# A nanobody against UPF0102 protein C4574_04630

The surface this nanobody covers is one face of a helix and a neighboring strand in UPF0102 protein C4574_04630, from unclassified Candidatus Latescibacteria. All structures and binding effects here are computed, not measured, and reflect how a structure prediction model rates the interface.

Target: MADGNAGAGRRGERIAAEYLELAGCAVIGRNVRAGHLEIDLVVRDGPCVAFVEVKLRRGDRFGGALESVHPGQLRRLRQAAGRYLAGAPEARGAREYRFDLVALDLDPAGRGMVLRHLRGIG

Starting nanobody: QVQLQESGGGLVQPGGSLRLSCAASGSILSESSVGWYRQAPGKQRELVAAIPLGNNKAYADSVKGRFTISRDNAKNTVYLQMNSLKPEDTAVYYCTAYDSTLKLQYWGQGTQVTVSS

Modelled complex:
């Protein structure tokens, strides 16, 4: 079983997916590969398809980093989204496409988390 | 078919506490993500707290440390304990559940919480 970042990333993606479903989105892709690129989640939010980056942090970390997406990360997400759309009929026909961030800050004691969903980061 | 009914709302002074309850018909909650959302007039509905299937509780930043979500599956009930209430917590609070097997989302009719002197 993967530890550290890989294990935390998959758990964070599962949590984010459940939250997005509870919020009314339909998860239509998980860990979607587009060549050497990967999209954490793809969801349908009404007429919109959103490409979602998930960030999970444990404990008290550096401020500000959780709420930002490095320009290089956003560029790669856009490239991956383009490849995904070329091959995925279930995502075509959306009126708009969007890039989102779901940020999860775990309580060090494991008693809960703070969740932020930043819509339209690109 | 799941039906959700909220109770426990009302008028409270700043700094006070309320406990919201959400009773579900049927025994569906053990297989559902559950949560509380709120909506103030003229604003979009926003997350307050949720318990996904994995029981990893999630909270909005604005309520962290003040609100606690819990559920009692035997009673088919979800709770929201709200402490240290502030005027900006004034809103209609909605209980929601998502059944991932049936792909169905359920909402209650809402209960008003008003924090005012």
């Amino acid at each position: 079983m993967a530890d550290g970042n890989a294990g935390a990333g998959r758990r964070g993606e599962r949590i984010a997916a459940e939250y997005l479903e509870l919020a009314g989105c339909a998860v239509i892709g998980r860990n979607v590969r587009a060549g050497h690129l990967e999209i954490d989640l793809v969801v349908r939010d009404g007429p919109c398809v959103a490409f979602v980056e998930v960030k999970l942090r444990r404990g008290d970390r550096f401020g500000g980093a959780l709420e930002s997406v490095h320009p290089g990360q956003l560029r790669r997400l856009r490239q991956a989204a383009g490849r995904y759309l070329a091959g995925a009929p279930e995502a075509r026909g959306a009126r708009e496409y969007r890039f989102d961030l779901v940020a999860l800050d775990l309580d060090p004691a494991g008693r809960g988390m703070v969740l932020r969903h930043l819509r339209g980061i690109g | 078919q799941v039906q959700l009914q909220e109770s426990g709302g009302g008028l409270v002074q700043p700094g006070g506490s309320l406990r919201l309850s959400c009773a579900a018909s049927g025994s569906i909650l053990s297989e559902s993500s559950v949560g509380w959302y709120r909506q103030a007039p003229g604003k979009q509905r926003e997350l307050v707290a949720a318990i996904p299937l994995g029981n990893n509780k999630a909270y909005a930043d604005s309520v962290k440390g003040r609100f606690t979500i819990s559920r009692d599956n035997a009673k088919n009930t979800v709770y929201l304990q709200m402490n240290s209430l502030k005027p900006e917590d004034t809103a209609v609070y909605y209980c929601t559940a998502y059944d991932s097997t049936l792909k169905l989302q359920y909402w209650g009719q809402g209960t008003q919480v008003t924090v005012s002197s």

Numbering is sequential along each chain, with no antibody scheme. Every replacement is in the binder, and each variant is built on and compared with the template, the best design so far.

## 1. N55G

Binder N55, in CDR2, has no consistent contact with the target. What happens when it becomes glycine?

The replacement is predicted to be neutral, and the template stays. G55 makes no lasting contact either, so the side chain probably contributes little.

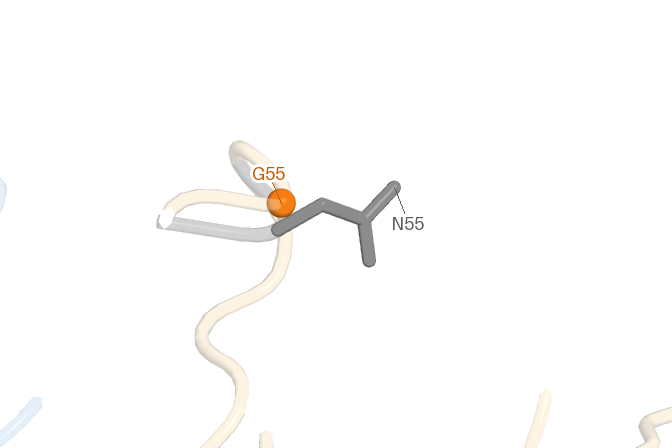
N55G, with no target residue near enough to draw; close-ups show old side chains in gray, new ones in orange and target residues in blue. Only one of the repeated predictions is pictured each time, with dashes for its possible hydrogen bonds; the discussion ignores those that don't recur across predictions.

## 2. G35Q

Binder G35, in CDR1, only grazes L22 on the target helix. How does glutamine fare here?

It is predicted to impair binding severely and is dropped. The model finds no reliable placement for the binder, perhaps because a long side chain crowds the helix.

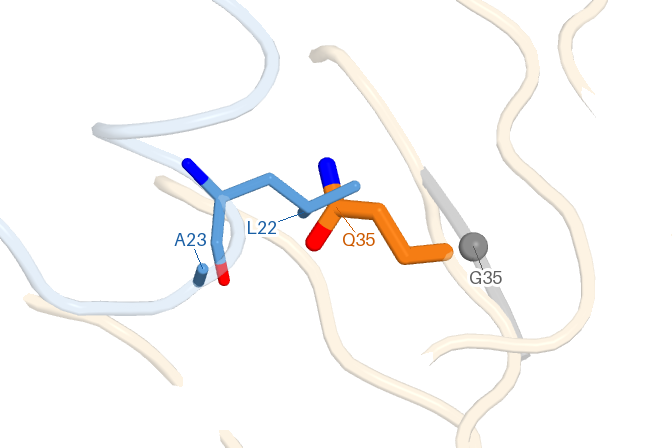
G35Q overlaid on the template's pose, beside target L22 and A23.

## 3. G35D

What about the shorter, charged aspartate in place of G35, next to target L22?

The calculation strongly disfavors this too, so glycine remains. Again the binding geometry is uncertain. Lack of room could explain both results, and burying a charge against leucine would add a further cost.

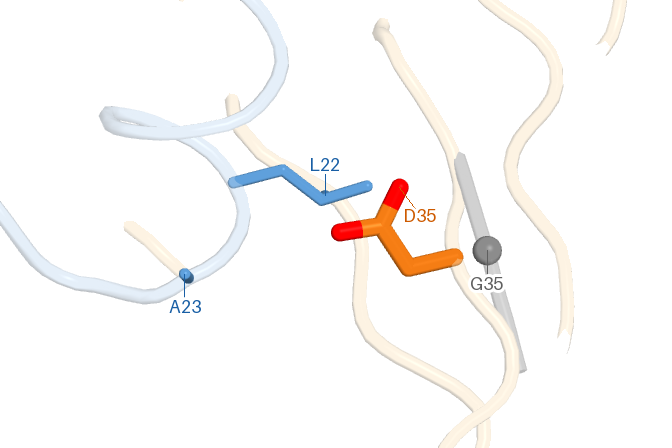
G35D overlaid on the template's pose, beside target L22 and A23.

## 4. V34L/K57Y

Binder V34, in CDR1, brushes target L22, while K57, in CDR2, forms a backbone-to-backbone hydrogen bond with target M113. What do leucine and tyrosine do together?

The pair is predicted to be deleterious and is discarded. Both contacts persist, but binder D61 loses its salt bridge to target R116. That loss may matter, though neither replacement can be singled out.

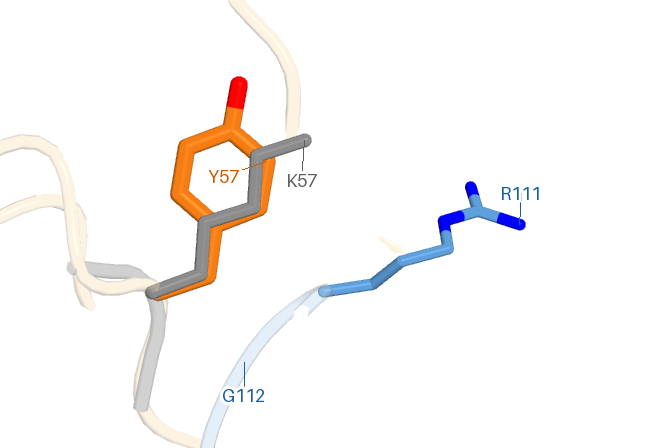
K57Y near target R111 and G112.

## 5. L53V/Y98F

The backbone of binder L53, in CDR2, hydrogen-bonds to target E18, and Y98, in CDR3, rests against target E21 and L22. What follows from trimming both side chains?

This variant is predicted to improve binding and becomes the template. V53 keeps the hydrogen bond and also nestles against E18, F98 preserves the ring's contacts, and binder K103 gains a salt bridge to target E21. A closer fit along the helix is plausible, but the credit cannot be divided.

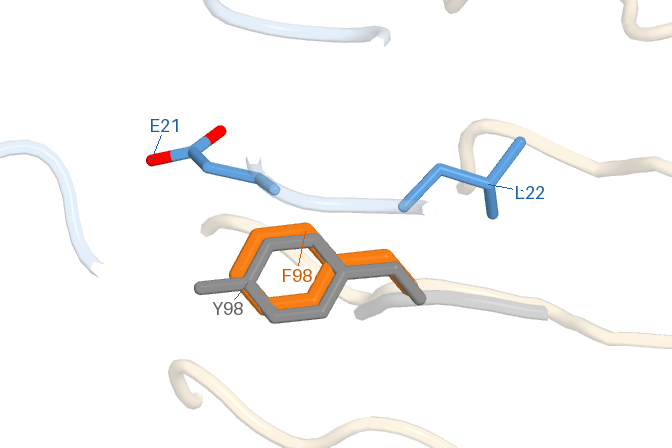
Y98F beside target E21 and L22.

## 6. A58E

Binder A58, in CDR2, sits against L115 on the target strand. How does glutamate compare?

It is predicted to be highly deleterious, and alanine stays. No dependable complex emerges. The neighborhood, including target I15, M113 and L115, is largely hydrophobic and would probably leave a carboxylate stripped of water without a partner.

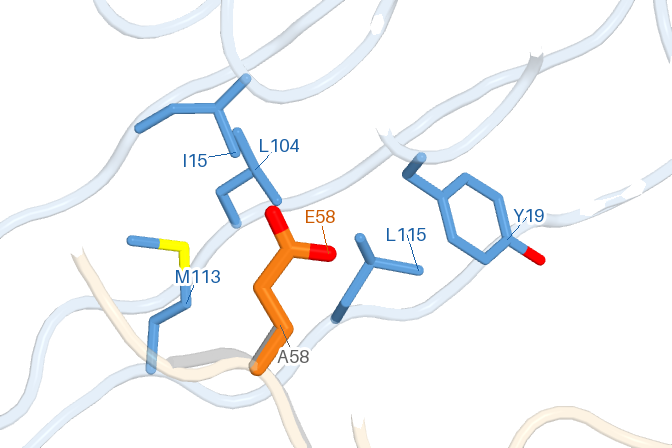
A58E overlaid on the template's pose, among target I15, Y19, L104, M113 and L115.

## 7. K57M

Binder K57 meets target M113 through its backbone. What is the effect of methionine, similar in length but uncharged?

The calculation favors it, and M57 joins the template. The backbone bond survives, although binder S33 and V53 lose hydrogen bonds to target E18. The contacts do not explain the gain; removing a positive charge near target R111 may help.

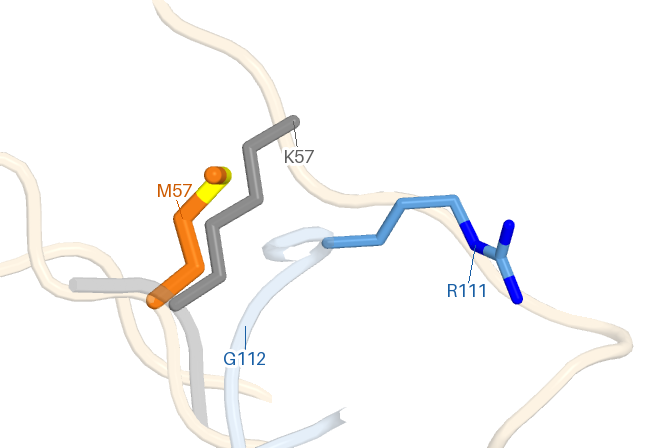
K57M near target R111 and G112.

## 8. Y59E

Binder Y59, in CDR2, pairs its backbone with target M113 and L115. What happens with glutamate here?

A large loss of binding is predicted, so tyrosine is retained. E59 keeps the M113 bond and touches target V114, but the L115 bond disappears, as does binder A58's contact with L115. New hydrogen bonds from binder Y37 and V53 to the target helix evidently do not compensate. The aromatic side chain may steady the strand pairing.

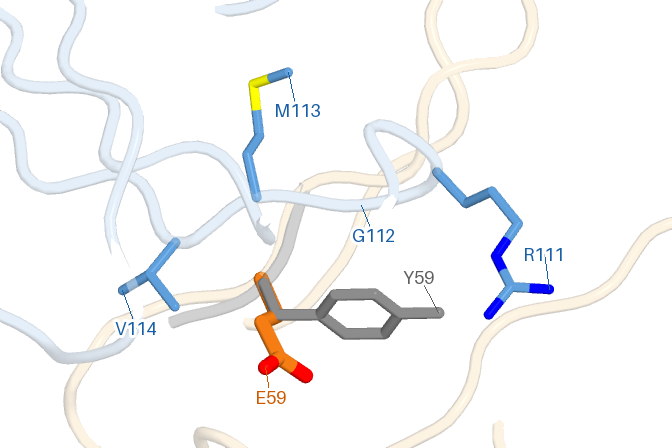
Y59E beside target R111, G112, M113 and V114.

## 9. A58L

Binder A58 offers only a methyl group to target L115. How does leucine fare?

This replacement is predicted to be beneficial and is carried forward. L58 contacts target I15 and M113, and binder V53 regains its backbone hydrogen bond to target E18. Leucine probably fills hydrophobic space between helix and strand, a setting that would also explain the result with glutamate.

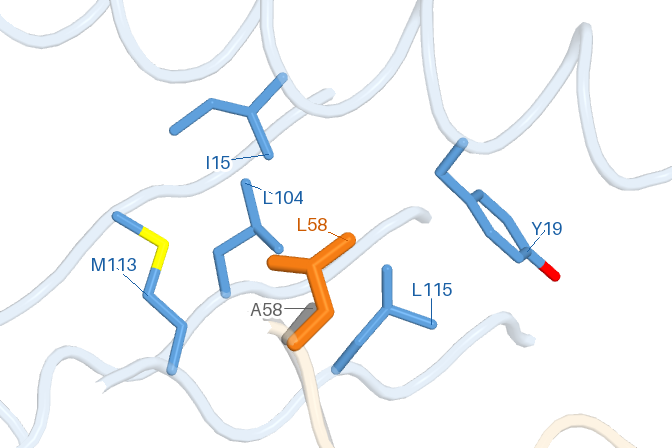
A58L among target I15, Y19, L104, M113 and L115.

## 10. P52N

Binder P52, in CDR2, leans on target E18. What changes with asparagine, which can donate a hydrogen bond?

Predicted binding hardly moves, and proline stays. N52 both touches and hydrogen-bonds to E18, and binder M57 meets target R111, but binder V53 loses its bond to E18. One hydrogen bond seems to be traded for another.

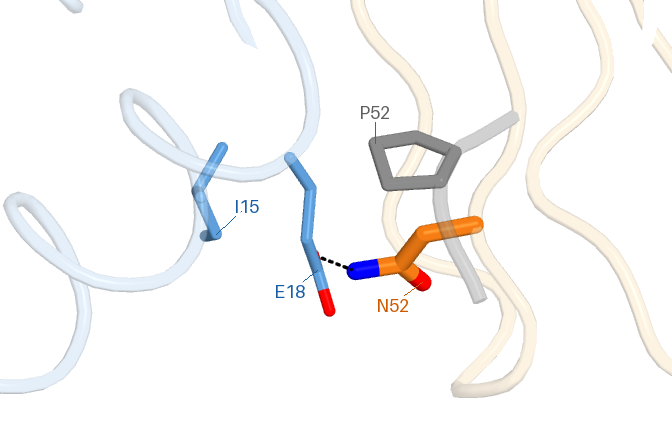
P52N beside target I15 and E18.

## 11. G54A/N56D

In binder CDR2, G54 skims target E18, while N56 hydrogen-bonds to target R11 and rests on I15. What do alanine and aspartate bring?

Together they are predicted to be neutral and are not adopted. A54 remains a marginal contact. D56 forms a salt bridge with R11 and touches target I15 and M113, while binder V53 settles against E18. The salt bridge may be worth little more than the hydrogen bond it replaces, although A54 could mask its effect.

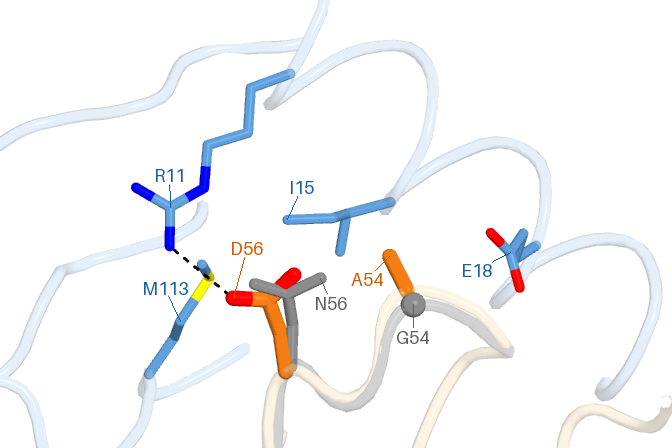
G54A/N56D with target R11, I15, E18 and M113.

## 12. Q105A

Binder Q105, in CDR3, hydrogen-bonds to the backbone of target L22. What is the effect of shortening it to alanine?

The calculation heavily disfavors the variant, leaving the template unchanged. A105 has no consistent target contact. The glutamine amide probably anchors the end of the helix, where backbone carbonyls often lack partners.

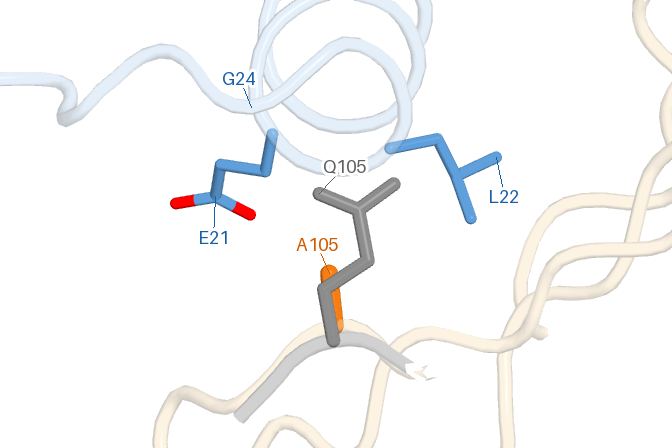
Q105A near target E21, L22 and G24.

## 13. M57L

Binder M57 shares a backbone hydrogen bond with target M113. How does branched leucine compare?

The two are predicted to bind about equally, and methionine is kept. L57 makes the same bond, suggesting that either uncharged, aliphatic side chain will serve.

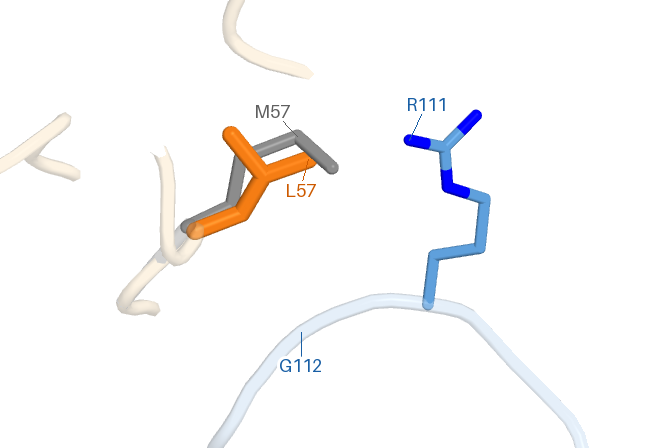
M57L near target R111 and G112.

## 14. A50S

Binder A50, in CDR2, lightly touches target L22. What does the added hydroxyl of serine do?

It is predicted to impair binding and is set aside. S50 makes fuller contact with L22, but binder F98 loses its own. Binder P52 also parts from target E18, and the binder's D61 salt bridge to target R116 breaks. A polar group here may unsettle the surrounding fit.

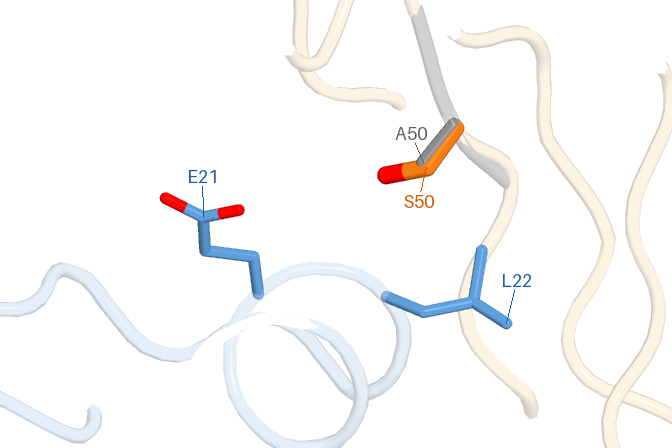
A50S beside target E21 and L22, with the template overlaid on the variant's pose.

## 15. Q105I

What if binder Q105, the hydrogen-bond partner of target L22's backbone, becomes hydrophobic isoleucine?

The predicted effect is strongly deleterious, so Q105 stays. The model cannot place the binder with confidence. Like alanine, isoleucine has no side-chain donor, which suggests that bulk cannot substitute for the hydrogen bond.

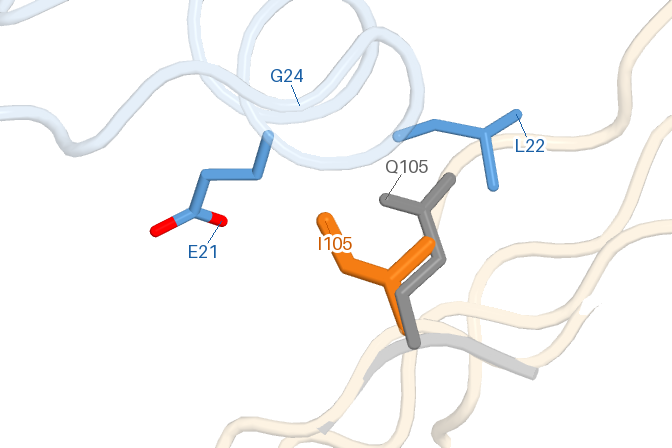
Q105I overlaid on the template's pose, near target E21, L22 and G24.

## 16. G35S

Binder G35 still just reaches target L22. How does a side chain as small as serine fare?

Serine is predicted to impair binding greatly and is rejected. As with glutamine and aspartate, no trustworthy pose results. The site may have no room for a side chain, although all three replacements are also polar.

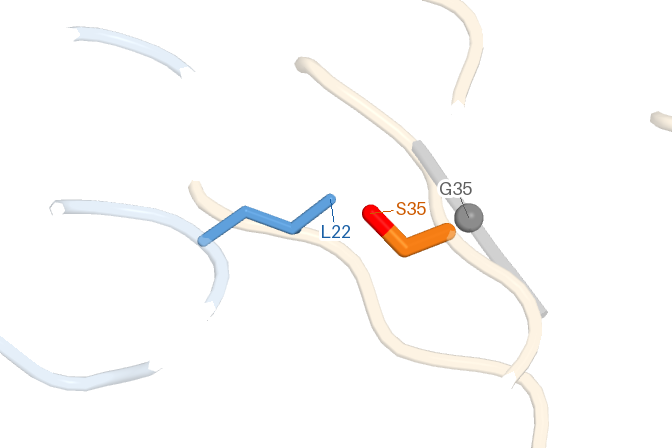
G35S overlaid on the template's pose, beside target L22.

## 17. S33Y/Y59K

Binder S33, in CDR1, grazes target E18 and L22, while Y59 bonds through its backbone to target M113 and L115. What happens with tyrosine at 33 and lysine at 59?

The combination is sharply disfavored by the calculation and is not kept. Y33 lies against E18 and K59 retains both backbone bonds, but binder N56 loses its hydrogen bond to target R11. Losing the ring at 59 may hurt, as suggested by Y59E, but S33Y could also be responsible.

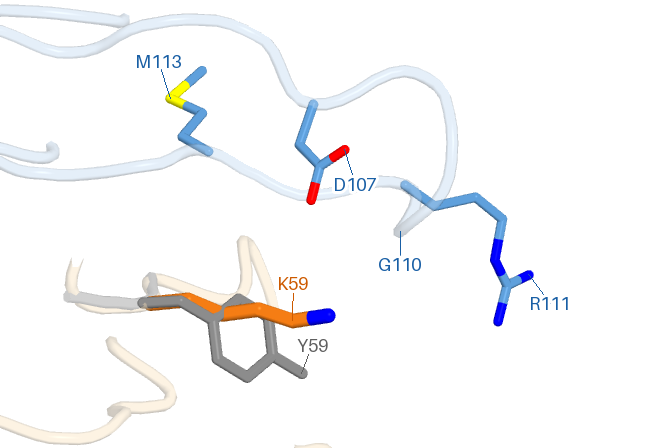
Y59K near target D107, G110, R111 and M113.

## 18. P52L/L58F

Binder P52 contacts target E18, and L58 contacts target I15 and M113. What follows from enlarging both?

The pair is predicted to be neutral, and the template stands. The binder shifts, with L52 against target E18 and Y19, and F58 against target Y19 and L115. Binder S33, Y37 and L47 gain contacts around target L22 and A23, while binder Y59 loses both backbone bonds and N56 its bond to target R11. New helix contacts appear to offset the weakened strand pairing.

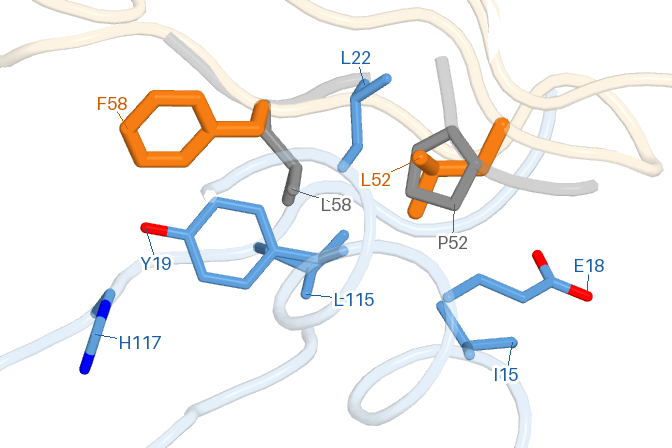
P52L/L58F with target I15, E18, Y19, L22, L115 and H117, the template overlaid on the variant's pose.

## The resulting design

The best design carries L53V/K57M/A58L/Y98F. It has a confidently modelled interface and is predicted to bind far better than the starting nanobody.

Final nanobody: QVQLQESGGGLVQPGGSLRLSCAASGSILSESSVGWYRQAPGKQRELVAAIPVGNNMLYADSVKGRFTISRDNAKNTVYLQMNSLKPEDTAVYYCTAFDSTLKLQYWGQGTQVTVSS

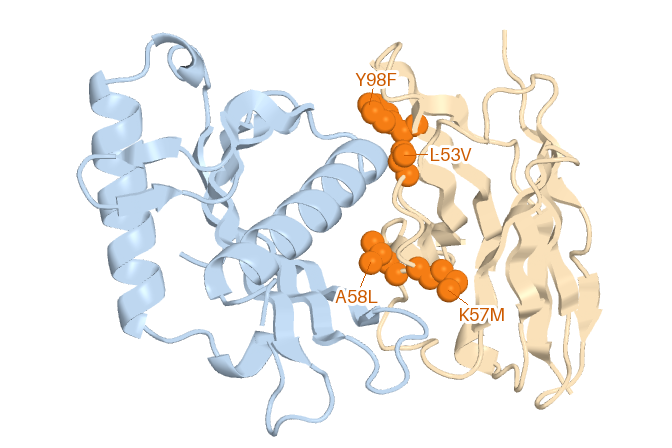
The whole final complex, with the target pale blue, the binder pale orange and the side chains that differ from the start as orange spheres.

## What this target wants from a binder

Along the target strand, the predictions favor backbone pairing from binder positions 57 and 59 to M113 and L115, with methionine or leucine at 57 and tyrosine at 59. Between them, binder L58 suits the hydrophobic patch at target I15 and M113. The binder's framework extends the modelled interface, with L47 against target Y19 and L115, and D61 paired with target R116.

On the helix, the predictions favor close contact around target L22: glycine at binder 35, alanine at 50, an aromatic ring at 98 and glutamine at 105 to bond with the target backbone. Binder N56, the V53 backbone and K103 supply polar partners for target R11, E18 and E21, respectively.

Binder positions 52, 54, 55 and 56 appear to tolerate some change. The calculations argue against glutamate at 58 or 59, serine at 50, even a small polar side chain at 35, and giving up the hydrogen bond at 105.